Tuning a minibinder against a bacterial Rid family hydrolase

The starting design is a helical minibinder of 92 residues, set against a bacterial detoxifying hydrolase of the Rid family. Structures and binding effects are all computed, so they are presumably reasonable guesses, not measurements.

Target sequence: MKEIMHSTYAHTPVGPYSLAVKAGSLIFMSGQIAPAATGANLYEAQTRAILNTIQSILHSWQLTMDNILKATIFLTDMNQFSVVNDVYASFFPTTPPARSCVEVSSLPKDSKVEIEVIVTAE

Starting binder: GLTRKEFIEKADKLAKEFIEKGGEPSEDLKKELEAWEEFKEKEKKKGKEDEPPTEDTIQAAMIPLPAVFNNLKDKKELKRADKEFEKLMEEL

Here is the predicted structure of the unmutated complex.
């Protein structure tokens, strides 16, 4: 059965989507963006803000970053991959999830980075 | 509701309280705190402190607070941080 997950750490959805959906032990989270993040390099700043938000969302469900099974990174400039990867690595010091990283033409709200995760509740 | 100034001050106070509880800040947390200081200075220059917080103001405050809370090591402090965050968001 499909269960809709909520967290105070996430924006209220402003469209036809849920923050996350749980089916059995699997949780599918909508891609997270952080267009308000600031810094000298927006790819770095947005990646950090996104991963902190994901971690707080997971914590509010009594889960940790170690519960992430798959992460998909969308970025608008693959030349920024090393910057994004360095930040990403700092959030997964032990057993990292499966990962994809792809370049896209654009992301919502002129974001530079978006990250979606699939999580196990076990 | 809160003015923009009141919201930023409450978010800043909440961050500072839990920084003390988390011990030595990680490098990620230090960078988020630097960005937060820059944001606060930028907002002061806008001269709109008595207006309600915008969505951008709320989103910006949601960046340092998760970073501070994720630096906490004590589960009881994490639970308390979550409750205080909920209270802040309810005041909006």
């Amino acid at each position: 059965m499909k269960e809709i997950m909520h967290s105070t750490y996430a924006h209220t959805p402003v469209g036809p989507y849920s923050l996350a959906v749980k089916a059995g032990s699997l949780i599918f989270m909508s891609g997270q963006i952080a267009p308000a993040a600031t810094g000298a390099n927006l790819y770095e700043a947005q990646t950090r803000a996104i991963l902190n938000t994901i971690q707080s969302i997971l914590h509010s469900w009594q889960l940790t970053m170690d519960n992430i099974l798959k992460a998909t990174i969308f970025l608008t400039d693959m030349n920024q991959f090393s910057v994004v990867n360095d930040v990403y690595a700092s959030f997964f010091p032990t057993t990292p999830p499966a990962r994809s990283c792809v370049e896209v033409s654009s992301l919502p709200k002129d974001s530079k980075v978006e990250i979606e995760v699939i999580v196990t509740a076990e | 509701g809160l003015t923009r100034k009141e919201f930023i001050e409450k978010a800043d106070k909440l961050a500072k309280e839990f920084i003390e509880k988390g011990g030595e800040p990680s490098e990620d947390l230090k960078k988020e705190l630097e960005a937060w200081e820059e944001f606060k200075e930028k907002e002061k220059k806008k001269g709109k402190e008595d207006e309600p917080p915008t969505e951008d103001t709320i989103q910006a405050a949601m960046i340092p607070l998760p970073a501070v809370f994720n630096n906490l090591k004590d589960k009881k402090e994490l639970k308390r941080a979550d409750k205080e965050f909920e209270k802040l968001m309810e005041e909006l």

Binder helix 2 faces the target's E44 and R48. Helix 3 runs from the target loop around A36 to the helical stretch bearing N52 and S56. Helix 4 covers the target's T8 and Y9 and reaches its H59. Each variant is made from the parent, the best design so far, and compared with it.

The first variant carries P64I and P66I in binder helix 3. P64 has no steady target contact, while P66 rests on the target's Y9 and N52. This variant is predicted to bind better and becomes the parent. I64 still makes no steady contact, but I66 extends the packing to the target's T53 and S56. Added nonpolar surface may help, as may removing prolines, which cannot donate a helical backbone hydrogen bond. The two mutations cannot be credited separately.

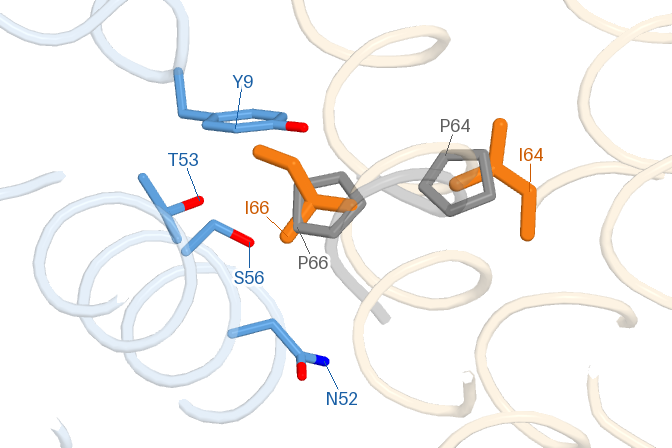
P66I and P64I near target Y9, N52, T53 and S56, with old side chains gray, new ones orange and target residues blue. Here and below, any dashes link polar atoms that lie close in one sampled model; only those that persist from model to model count as bonds in the text.

Next is D28N in binder helix 2, where the aspartate packs against the target's R48 and forms a salt bridge with it. The computed verdict is improved binding, and N28 is carried forward. The asparagine hydrogen bonds to the target's R48 and S90 and packs on R48 and F91. An amide can both donate and accept hydrogen bonds, which may suit this spot well enough to outweigh the lost salt bridge.

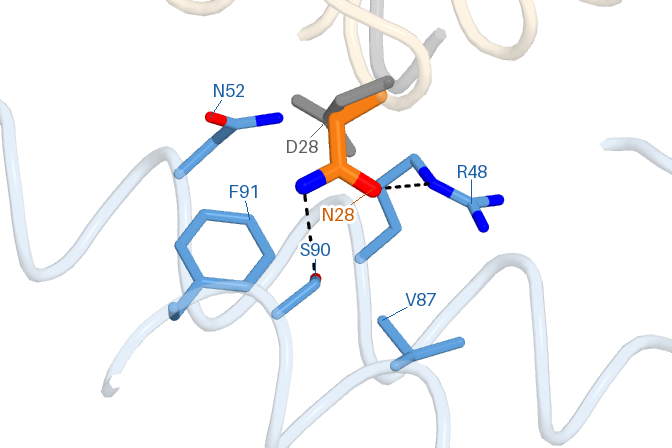
D28N beside target R48, S90 and F91.

N28D reverses that change, together with M62R in helix 3, where the methionine lies on the target's Y9 and H11. For this pair, the model expects binding to fall, so the parent stays. D28 regains its salt bridge but gives up S90 and F91, and R62 only grazes the target loop from T8 to H11. The reversal alone could explain the drop, leaving the arginine's effect unclear.

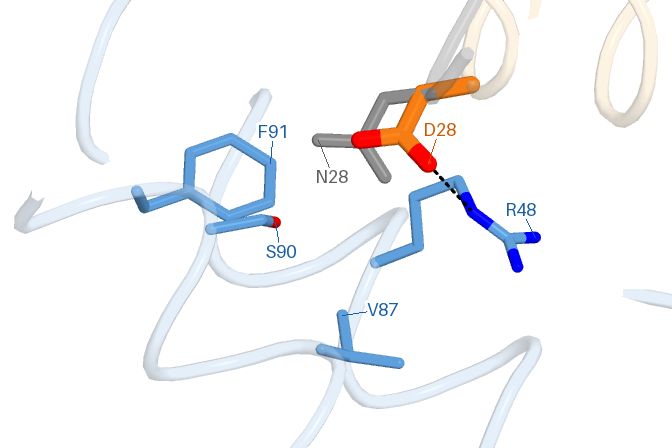
N28D beside target R48, S90 and F91.

F39Y and N70Y come next. The binder's F39, in helix 2, just brushes the target's T38. N70, in helix 3, hydrogen bonds to the target's S56 and to both the backbone and side chain of N52, and packs on Q55. The variant is predicted to bind far worse and is dropped. Y39 remains marginal, while Y70 leans on the target's Q55 and H59 without any of those hydrogen bonds. Their loss is the likelier cause, since a long aromatic side chain cannot place polar atoms where a compact amide does.

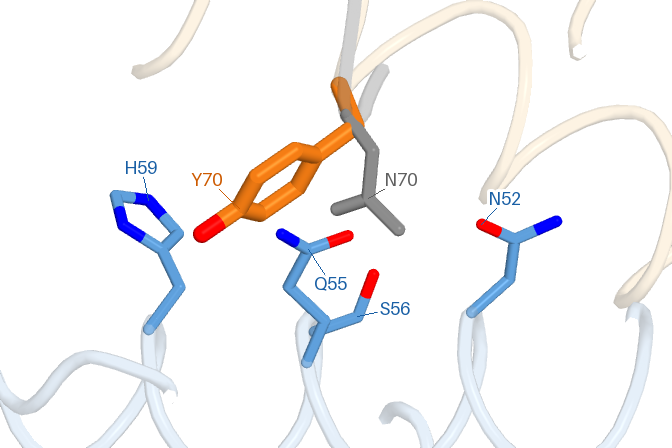
N70Y beside target N52, Q55, S56 and H59.

Q59E and M62A both alter binder helix 3. Q59 now packs along the target's A34, P35 and A36 and hydrogen bonds to the A36 backbone, while M62 touches Y9 and H11. The predicted verdict is essentially unchanged binding, and the parent is kept. E59, nearly the same shape as glutamine, preserves those contacts, whereas A62 has no steady contact. The methionine's packing seems dispensable, unless the glutamate offsets its loss.

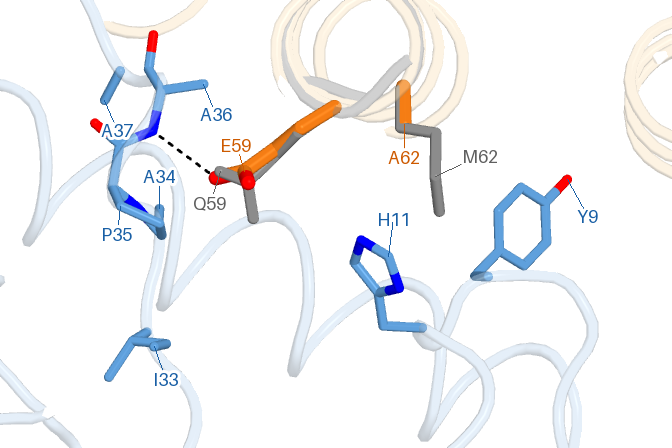
Q59E and M62A near target Y9, H11, A34, P35 and A36.

Q59I replaces the same binder glutamine, with its hold on the target's A34 to A36, by a branched hydrocarbon. Here the model expects binding to fall sharply, and the mutation is discarded. I59 packs on the target's H11 and A36 but loses A34, P35 and the backbone hydrogen bond. This loop probably prefers a polar, unbranched neighbor at the point where it meets the binder's backbone.

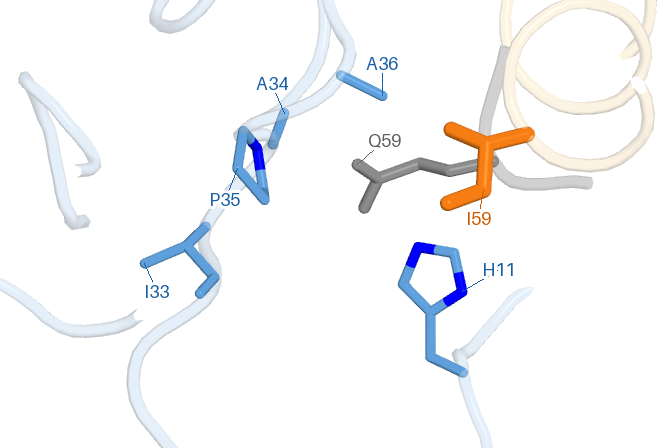
Q59I beside target H11, A34, P35 and A36.

E32L and I63F follow. The binder's E32, in helix 2, lies against the target's R48, and I63, in helix 3, sits on A37 and A49. The variant is predicted to bind worse, so neither is kept. L32 adds packing on the target's N52, and F63 adds A34 and A36, plus a backbone hydrogen bond with N52. These added contacts do not explain the decline. The ring may crowd the alanine patch, or removing an acid near R48 may be costly.

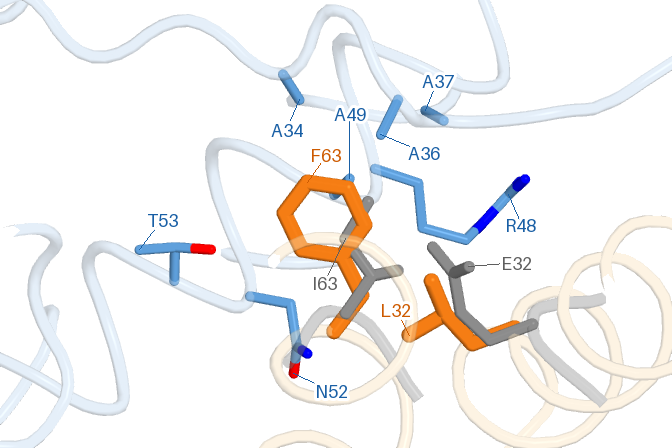
I63F and E32L near target A34, A36, A37, R48, A49 and N52.

F85L shrinks a residue of binder helix 4 that packs on the target's T8 and Y9. The computed verdict is reduced binding, and F85 stays. Leucine touches the same residues, so the difference presumably lies in the quality of the packing. A broad, flat ring may cover the tyrosine better.

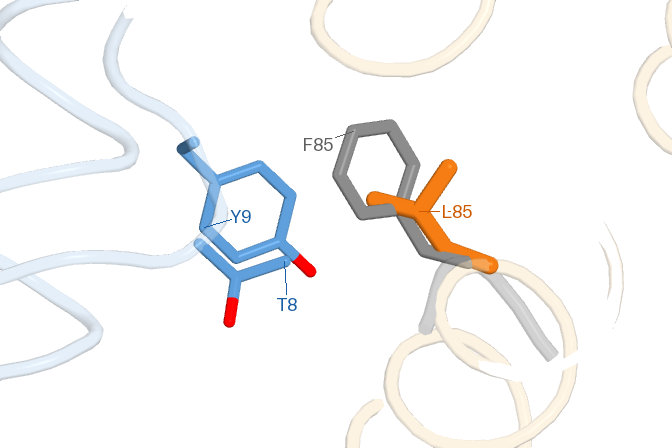
F85L beside target T8 and Y9.

N28E is paired with I66A. The binder's N28 engages the target's R48, S90 and F91, and I66 spans Y9, N52, T53 and S56. The model expects binding to hold roughly level, and the parent remains. E28 keeps R48 packing and the S90 hydrogen bond, A66 touches only N52, and the binder's E32 gains a salt bridge with R48. Gains and losses may cancel, but the result cautions against treating I66 as essential or an acid at 28 as always harmful.

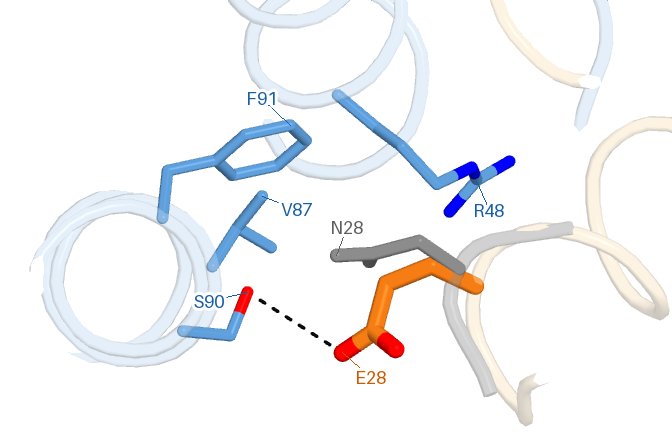
N28E beside target R48, S90 and F91.

E32D shortens the binder acid that rests on the target's R48, while T57Q changes a helix 3 residue with no steady target contact. This variant is predicted to bind better and takes over as parent. D32 keeps the packing and adds a salt bridge to R48, and Q57 makes no steady contact. Nearby, the binder's N28 loses its R48 hydrogen bond and F91 contact, Q59 shifts to the target's H11, and I63 picks up A36. The shorter acid plausibly meets the arginine at a better distance, though an indirect contribution from Q57 cannot be excluded.

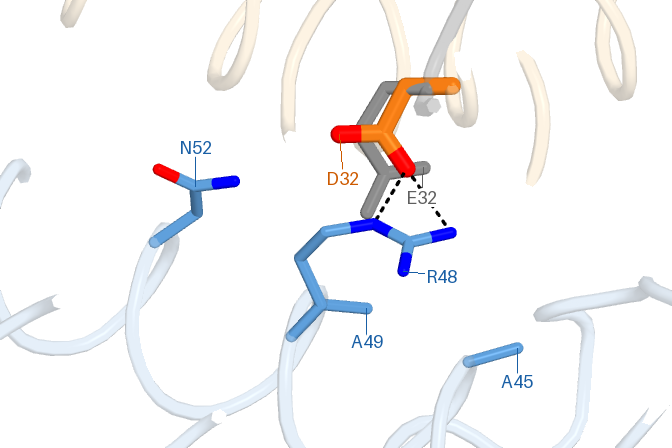
E32D beside target A45, R48, A49 and N52.

I19A and E86K are tried on this parent. I19, in binder helix 1, has no steady target contact, and E86, in helix 4, touches the target's T8. The predicted verdict is little change in binding, and neither is adopted. A19 stays out of the interface, and K86 still packs on T8. Threonine is uncharged, so it may accept either long side chain regardless of charge.

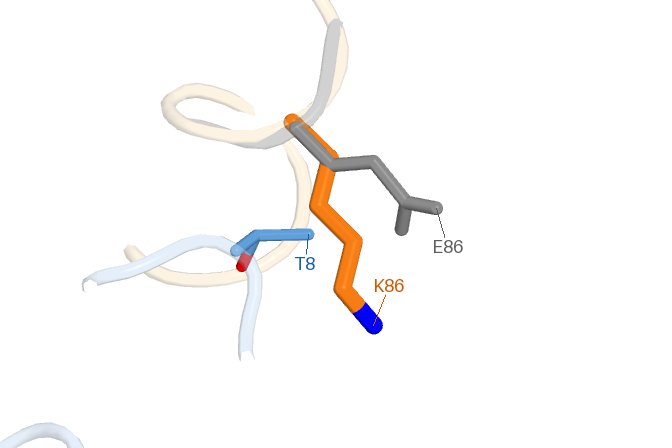
E86K beside target T8.

Q59N and L78K alter binder residues that each pack on a histidine, Q59 on the target's H11 and L78, in helix 4, on its H59. The model expects binding to stay about the same, so the parent stands. N59 keeps its packing and adds a hydrogen bond to H11, and K78 still lies on H59. A shorter amide appears acceptable, and lysine's hydrocarbon stem can probably stand in for leucine.

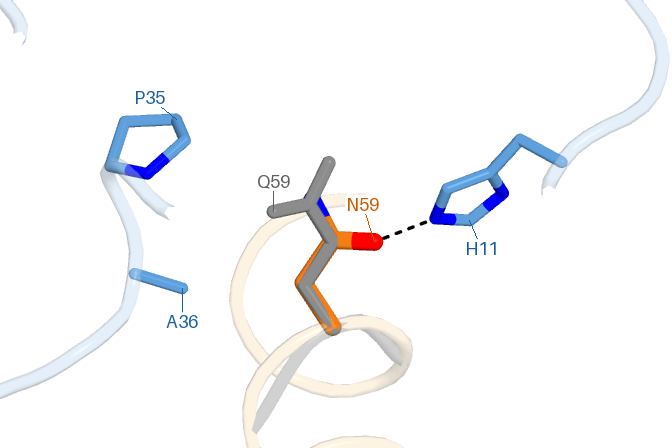
Q59N beside target H11, P35 and A36.

I63Y and N70S both fall in binder helix 3. I63 covers the target's A36, A37 and A49, and N70 hydrogen bonds to N52 and S56. The variant is predicted to bind far worse and is set aside. Y63 spreads onto the target's A34, as phenylalanine did, while S70 hydrogen bonds only to Q55. Serine is probably too short to replace the asparagine's bonds, and the ring may fit poorly too. The blame cannot be divided.

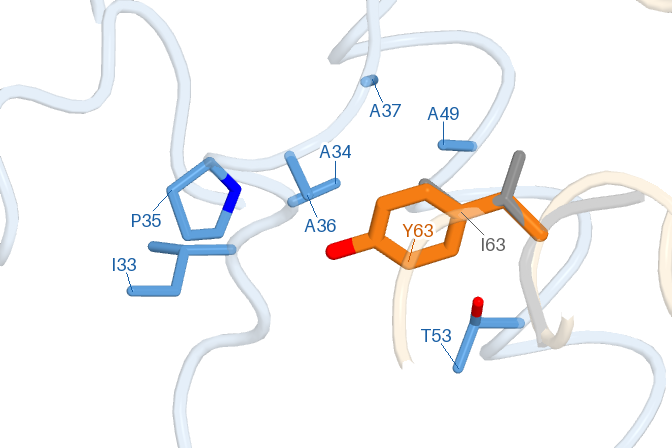
I63Y beside target A34, A36, A37 and A49.

I63A trims the same binder isoleucine on the target's alanine patch. It comes with D82T in helix 4, where the aspartate packs on the target's Y9 and hydrogen bonds to Y9 and H59. The computed verdict is greatly reduced binding, and both are rejected. A63 loses steady contact, T82 keeps Y9 but not H59, and the binder's N70 loses hydrogen bonds to the target's N52 and S56. Removing bulk at 63 may unsettle helix 3, although the change at 82 could also matter.

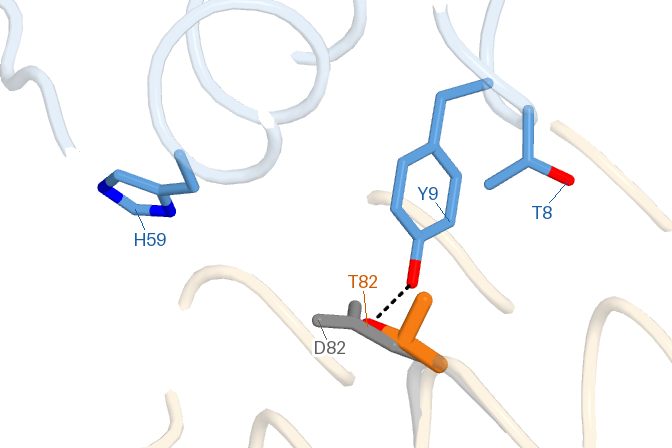
D82T beside target T8, Y9 and H59.

F85L is tested again, now alongside D32 and Q57, with the binder's phenylalanine still on the target's T8 and Y9. The model expects binding to fall, and F85 is retained. Leucine again touches both, but the binder's Q59 and M62 lose the target's H11, and its E86 loses T8. The same result in two parents suggests that the ring helps seat the binder against this loop.

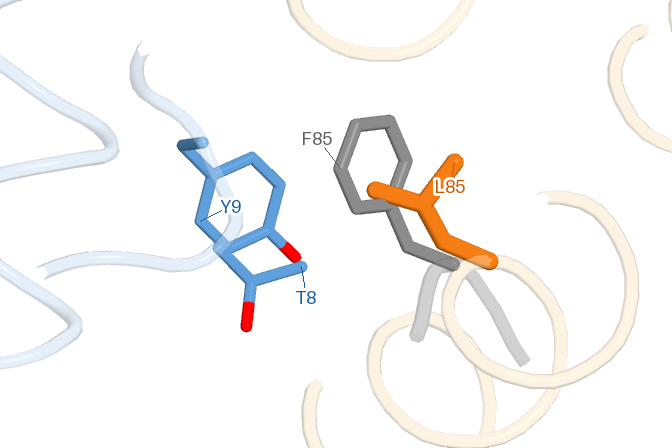
F85L next to target T8 and Y9.

A35H is combined with Q59E. The binder's A35, in helix 2, only skims the target's T38, and Q59 rests on H11. The variant is predicted to bind worse, and the parent is unchanged. H35 packs on the target's T38 and G39, while E59 leaves H11 for P35 and A36 and hydrogen bonds to the A36 backbone. Since E59 was tolerated earlier, suspicion falls on the bulkier histidine, but the parent and partner mutation both differ here.

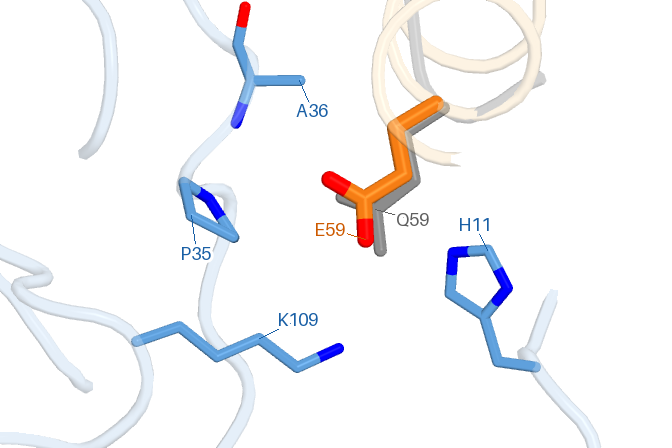
Q59E near target H11, P35, A36 and K109.

The best design overall carries D28N, E32D, T57Q, P64I and P66I. It is predicted to bind far better than the start, with a confidently modelled interface.

Final binder: GLTRKEFIEKADKLAKEFIEKGGEPSENLKKDLEAWEEFKEKEKKKGKEDEPPTEDQIQAAMIILIAVFNNLKDKKELKRADKEFEKLMEEL

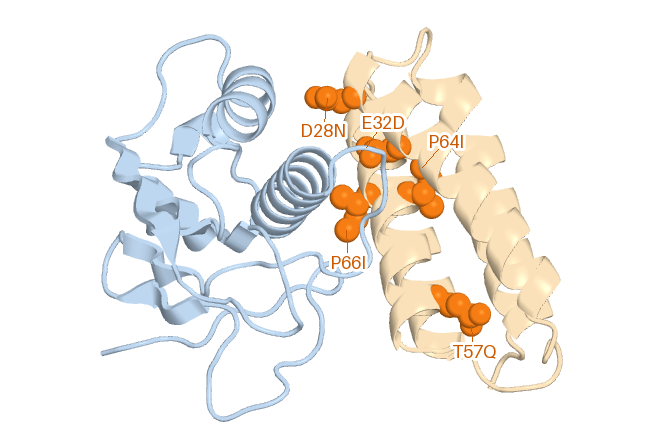
The whole final complex, with the target pale blue, the binder pale orange and side chains that differ from the start as orange spheres.

The predictions favor a binder that meets the target's R48 with a neutral amide at 28, also bonding to S90, and a short acid at 32. The binder's K31 pairs with the target's E44, though it was never varied. On the target's Y9, the predictions favor an aromatic ring at binder position 85, with D82 linking Y9 to H59. In helix 3, they favor a polar residue at 59, a medium-sized hydrophobe at 63 on the alanine patch, and asparagine at 70 for the target's N52 and S56. The evidence for 63, 70 and 82 comes only from paired mutations.

Isoleucines in place of the prolines at binder positions 64 and 66 are favored together, although alanine at 66 was tolerated in one pairing. Positions 62, 78 and 86 look more forgiving. The changes to avoid, by these predictions, are isoleucine at 59, leucine at 85, a ring or an alanine at 63, and anything that breaks the hydrogen bonds of N70.